The target was a restriction endonuclease from Pseudomonas.

Target sequence: MLSTFAKGDLFEEQVFQFLSREIGEGRFFCRPEHCRIFRKRRYYSRDREDDIVFDIAIEIFLPGQPKPSMIVLVECKNYAGTVPVGDIEEFGAKIRQVAGFNAKGIFVSASAFQSGTINIATNQGFGVIRYFPDEGFQWELARALLTCHRHC

Starting minibinder sequence: MRLWRRRVGDAVVELMRNPQGRLYARARHRRDGRRIEVIQPLDPPRSDDDLRFEAELAMFLMLIAGAVSERSREELADELAEAAREALRRR

Predicted complex (target, then binder):
């Protein structure tokens, strides 16, 4: 039903809404008053002499500081097939080009990663995660029952 | 090298060290080790606050992946951070 383009936008919005909820309800690891979340956030790259865009950014502030002390940079991919290694390498390069911040990268996918992805992410210092928005939302209600049974 | 492990339902959450000595957290849902849901590096920390930040980020990502529950997230972040602190002291 949805086009690939529309599916990607929906996935990114779902990730954004989930992260926004966790922050706003105080379940994120930083207090809501100390962080801000954005979609399509731009950061300057000295190497490009231009802006780099990330799907989602969380900016984290130390008390009383006007600029973020850390940023969490998120890219979202909702491919039908596995995520290619090239996309992971590109993400790593984007993070390294952001000037003036302690940046932590997270690559979010609805589909599986190629085996080389884990090695790249580990060695380049960014996180990777498989995220299932529908399962995540509905799964939170069901996880209490399933976790109890499967633990046994 | 696995430094710490906790079973959480069908998932296993682990603190790992690679051959270069870098720490990372890992969550896997199945006995098939190739099914990796989350990888989150935990190095290099600048301070104890930075290490706690990394551990909490790791557990938050594992919540998103469905590997841990919201109720267990904070306790596991505490355990992961402590295990990483001990690993860094030992070098």

Every structure and binding outcome described here came from computation, and none was measured experimentally.

## Candidate 1: E70T

E70, in the binder's second helix, rested against target R27 and lay near the like-charged target E22. Upon E70T, the complex was predicted to form less readily, so the starting design remained the parent sequence, the best design so far. The binder shifted, and T70 only grazed R27. Losing that packing may have cost more than removing the charge repulsion gained.

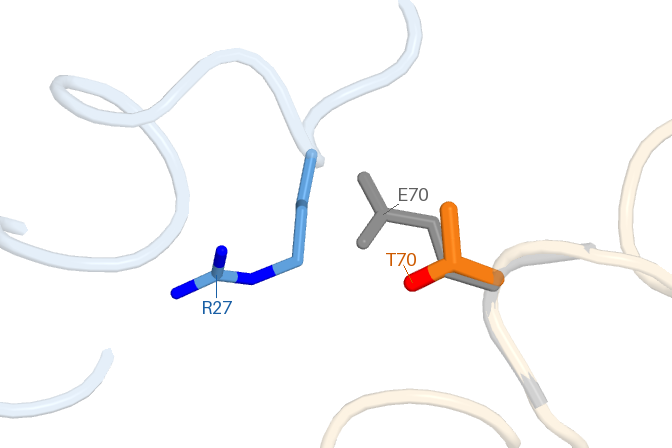
E70T beside target R27, with the old binder laid onto the new pose, the old side chain gray, the new one orange and the target blue. Here and below, any dashes link polar atoms that lie close in one sampled model; a bond that most other predictions lack is treated as absent in the text.

## Candidate 2: Q20E and E70F

Binder loop residue Q20 had only brushed target N123, while E70 leaned on target R27. The double variant was modelled as about as good a binder as the parent sequence and was not kept. In a shifted pose, E20 packed against N123 and F70 against R27. Binder R46 gained a hydrogen bond to target N102, while binder R73 lost one to the R27 backbone. These changes may have offset each other.

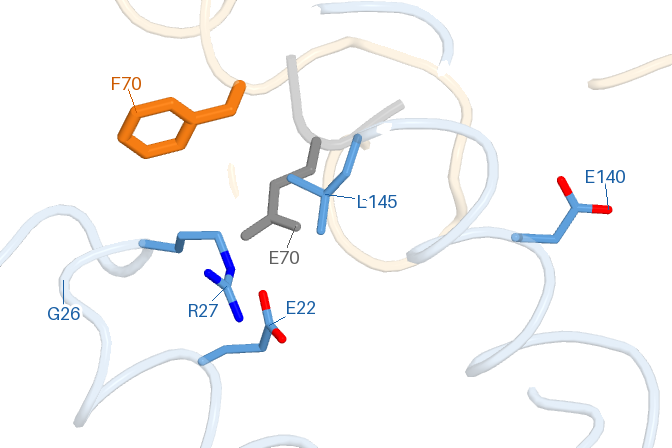
E70F with target E22, G26, R27, E140 and L145.

## Candidate 3: L57W

L57, in the binder's first helix, lay against target F29. Versus the parent sequence, the L57W variant was predicted to be the stronger binder, and it became the new parent. W57 reached target F28, F29, V72, K104 and I106, suggesting that the broad indole ring covered this largely nonpolar patch better than leucine had. As the pose shifted, binder R35 gained a backbone hydrogen bond with target F132 and binder I36 met target Y131, although a hydrogen bond to target N123 and packing against target E22 were lost.

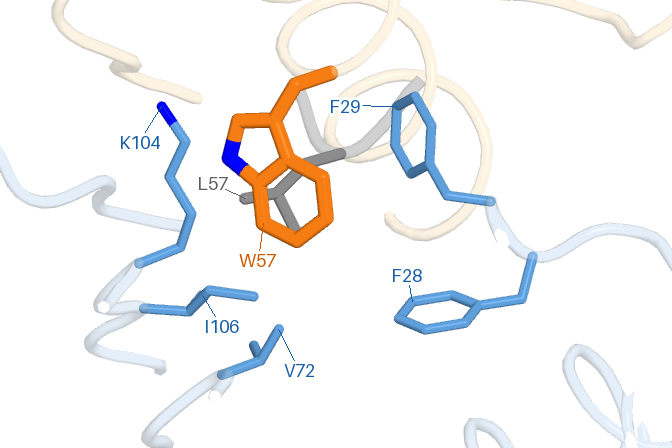
L57W among target F28, F29, V72, K104 and I106.

## Candidate 4: R30G and V68I

R30 and V68 sat in binder loops, neither in sustained contact with the target. When introduced together, R30G and V68I greatly improved predicted binding, and both were carried forward. The new residues made no lasting contact either, but binder A65 gained a backbone hydrogen bond to target Y131. The loops may have let the binder settle differently, though neither substitution could be credited alone.

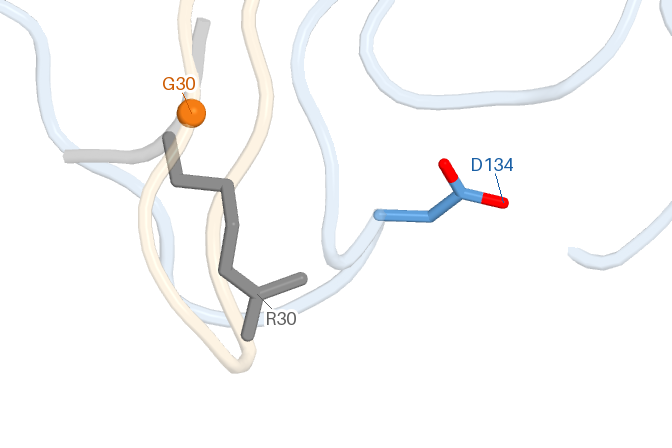
R30G with target D134.

## Candidate 5: R35M

Binder loop residue R35 packed against target F132, and their backbones shared a hydrogen bond. Upon R35M, the modelled complex formed about as readily, and the parent sequence was retained. M35 preserved both interactions, which suggested that the positive charge was dispensable and that another long, flexible side chain could serve.

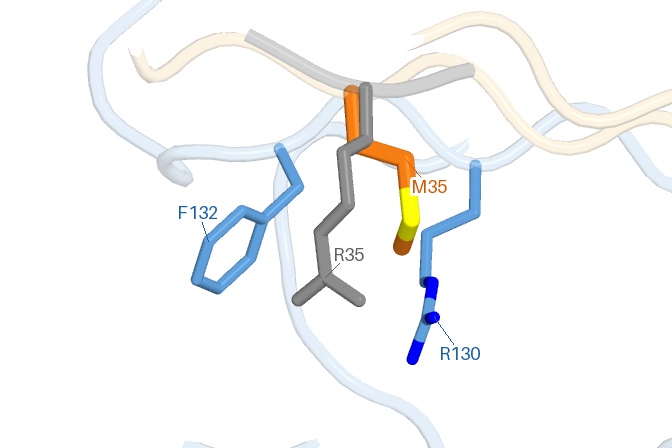
R35M beside target R130 and F132.

## Candidate 6: P41L

P41, in the binder's fourth strand, nestled against target T122, G125 and F126. The P41L variant was predicted to be a far worse binder than the parent sequence and was dropped. It could not be placed reliably on the target, so its contacts were unknown. Proline's compact ring and constrained backbone may have suited a spot too tight for leucine.

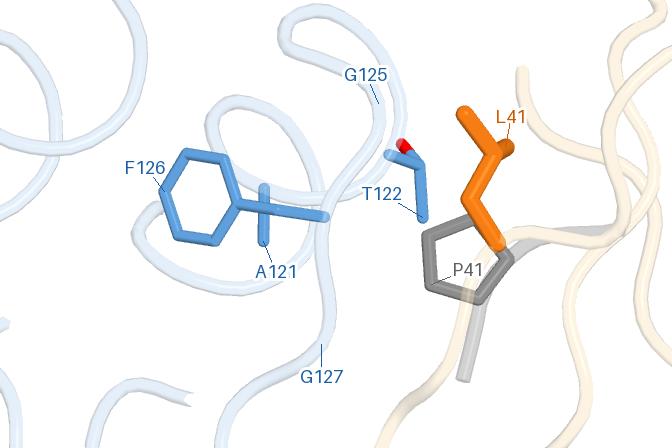
P41L with target A121, T122, G125, F126 and G127.

## Candidate 7: A65G

A65, in the binder's first helix, touched target I129 and hydrogen-bonded through its backbone to target Y131. Versus the parent sequence, the A65G variant was computed to be much the weaker binder and was set aside. The pose moved, the hydrogen bond disappeared, and G65 scarcely reached I129. Glycine lacks alanine's methyl group and tends to loosen helices, and either effect could have unseated this segment.

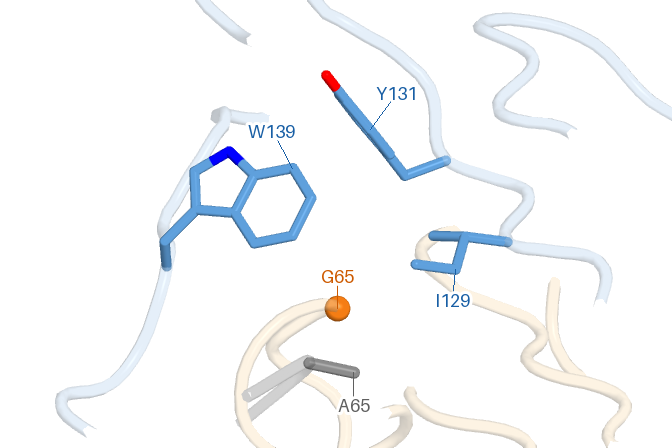
A65G near target I129, Y131 and W139.

## Candidate 8: E37F

E37, in the binder's fourth strand, paired backbone to backbone with target R130. When introduced into the parent sequence, E37F impaired predicted binding and was not retained. F37 kept that pairing and added packing against target I118, but the backbone bond between binder R35 and target F132 was lost. The bulky ring may have gained its contact at the expense of the neighboring backbone alignment.

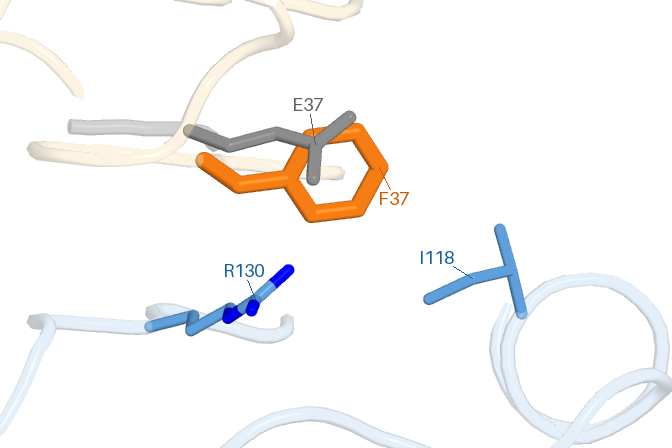
E37F beside target I118 and R130.

## Candidate 9: P41G and W57F

In the parent sequence, strand residue P41 lay against target T122, G125 and F126, and helix residue W57 against target F29, M70, V72 and K104. Upon the two substitutions, the complex was predicted to form far less readily, and neither was kept.

G41 traded proline's packing for a backbone hydrogen bond with F126, while F57 touched target I106 instead of M70. The hydrogen bonds from binder R35 and A65 to target F132 and Y131, respectively, also vanished. Smaller side chains at two packing sites may have loosened the whole interface, but their separate effects were unresolved.

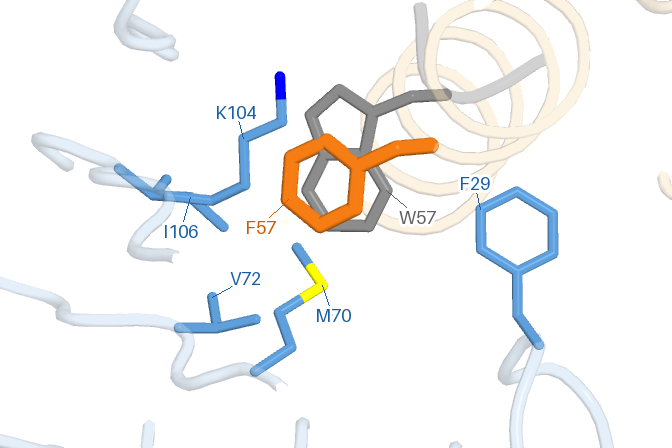
W57F among target F29, M70, V72, K104 and I106.

## Candidate 10: A65L

This substitution enlarged binder A65, the helix residue that contacted target I129 and Y131. The A65L variant was modelled as a far worse binder than the parent sequence, which stayed in place. L65 still packed against I129, but the pose shifted and the Y131 hydrogen bond was lost, as was a salt bridge between binder D43 and target K104. Packing around binder F53 and W57 also rearranged. Taken with A65G, this suggested a space closely matched to alanine.

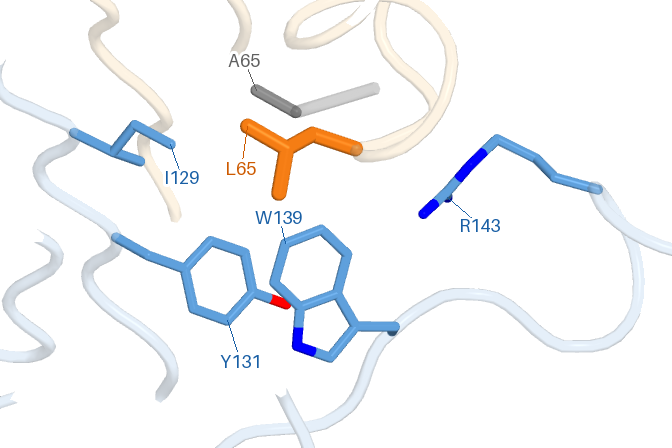
A65L with target I129, Y131, W139 and R143.

## Candidate 11: E54D and A65G

Both positions lay in the binder's first helix, where E54 formed a salt bridge with target K104 and A65 met target I129 and Y131. Versus the parent sequence, this variant was expected to bind far more weakly and was discarded. The shorter D54 kept its salt bridge, but G65 had no persistent contact, and binder D43 and W57 both lost hold of K104. Because A65G alone had caused a large predicted loss, it could have explained this one, leaving the effect of E54D uncertain.

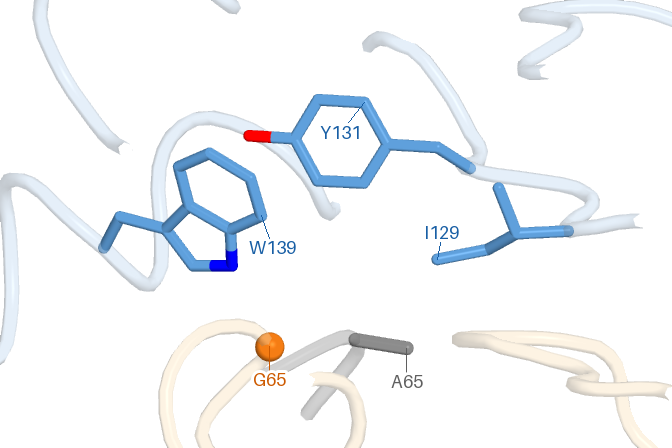
A65G with target I129, Y131 and W139.

## Candidate 12: L61K

L61, in the binder's first helix, packed against target I106 and I129. When introduced there, lysine severely impaired predicted binding, and L61K was not carried forward. No dependable pose emerged. A likely reason was the cost of stripping water from a charged group and placing it against isoleucine side chains, which offer no polar partner.

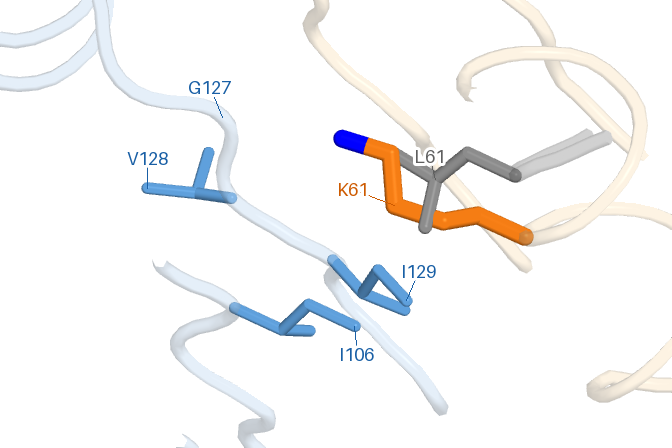
L61K with target I106, G127, V128 and I129.

## Candidate 13: R22T and V38R

R22, in the binder's third strand, rested on target N123, and V38, in the fourth, on target I129. Upon R22T and V38R, the computed complex formed far less readily, so the parent sequence stood. The binder adopted a different pose, with T22 making no stable contact and R38 lying against target T122. Arginine probably suited the nonpolar I129 site poorly, although R22T may also have contributed.

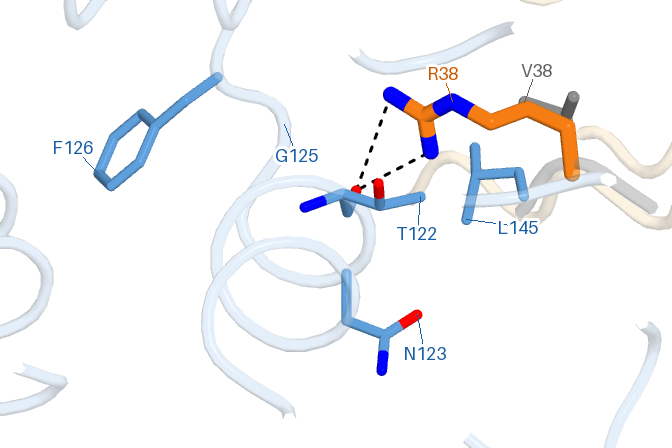
V38R with target T122, N123, G125, F126 and L145, the old binder laid onto the new pose.

## Candidate 14: G33L

Binder loop residue G33 made only glancing contact with target F132 and P133. The G33L variant was predicted to be a much worse binder than the parent sequence and was dropped. L33 found no consistent partner, and binder W57 lost contact with target M70. These small changes did not explain so large an effect; the loop may have needed a backbone conformation that glycine adopts most easily.

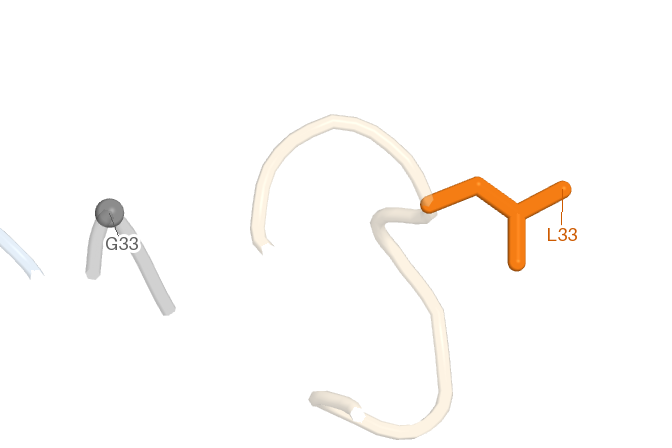
G33L, with the old binder laid onto the new pose and no target residue near enough to draw.

## Candidate 15: L63V

L63, in the binder's first helix, only skimmed target R143. Versus the parent sequence, the L63V variant was predicted to be the stronger binder, and the substitution was kept. V63 lightly touched target L146 and R150 instead. The shorter side chain may have eased the fit near this target helix, but such faint contacts gave no clear explanation.

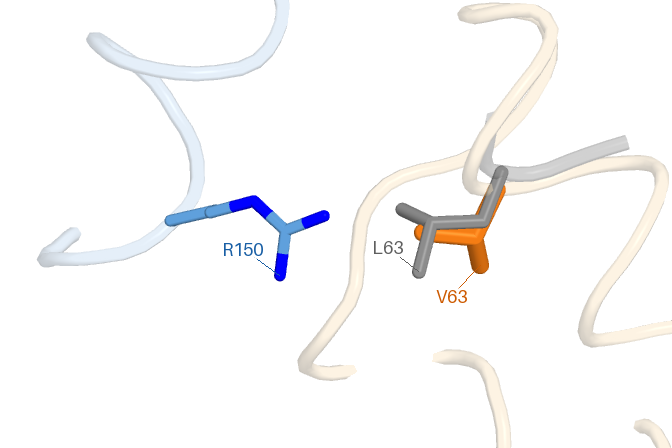
L63V near target R150.

## The resulting design and the target's preferences

Candidate 15 was the best design overall. It carried R30G, L57W, L63V and V68I, and was predicted to bind far better than the starting design, with a confidently modelled interface.

Final sequence: MRLWRRRVGDAVVELMRNPQGRLYARARHGRDGRRIEVIQPLDPPRSDDDLRFEAEWAMFLMVIAGAISERSREELADELAEAAREALRRR

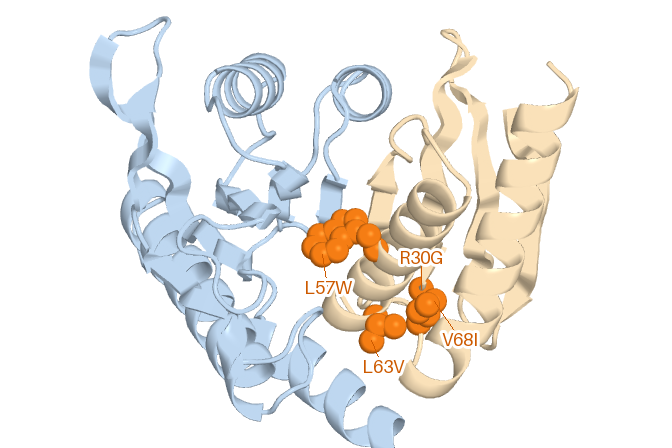
The whole final complex, with the target pale blue, the binder pale orange and the side chains that differ from the start as orange spheres.

The predictions favored a binder that paired its backbone with the target's strand and laid a helix over the adjoining nonpolar surface. Binder R35, E37 and I39 made the backbone bonds to target F132, R130 and V128, respectively. Along that stretch, the favored residues were arginine or methionine at 35, glutamate over phenylalanine at 37, nonpolar valine at 38 and compact proline at 41.

On the binder's helix, the predictions favored a large aromatic tryptophan at 57 against target F29, M70, V72 and K104, flanked by binder F53 and F60. They also favored hydrophobic leucine at 61, valine over leucine at 63, and alanine at 65, beside target I129 and Y131. Acidic binder residues completed the modelled interface, with D43 and E54 bridging to target K104 and E70 to target R150.

The changes to avoid, by these predictions, were a positive charge facing target I106 and I129, shrinking or enlarging binder A65, and placing leucine at binder P41 or G33.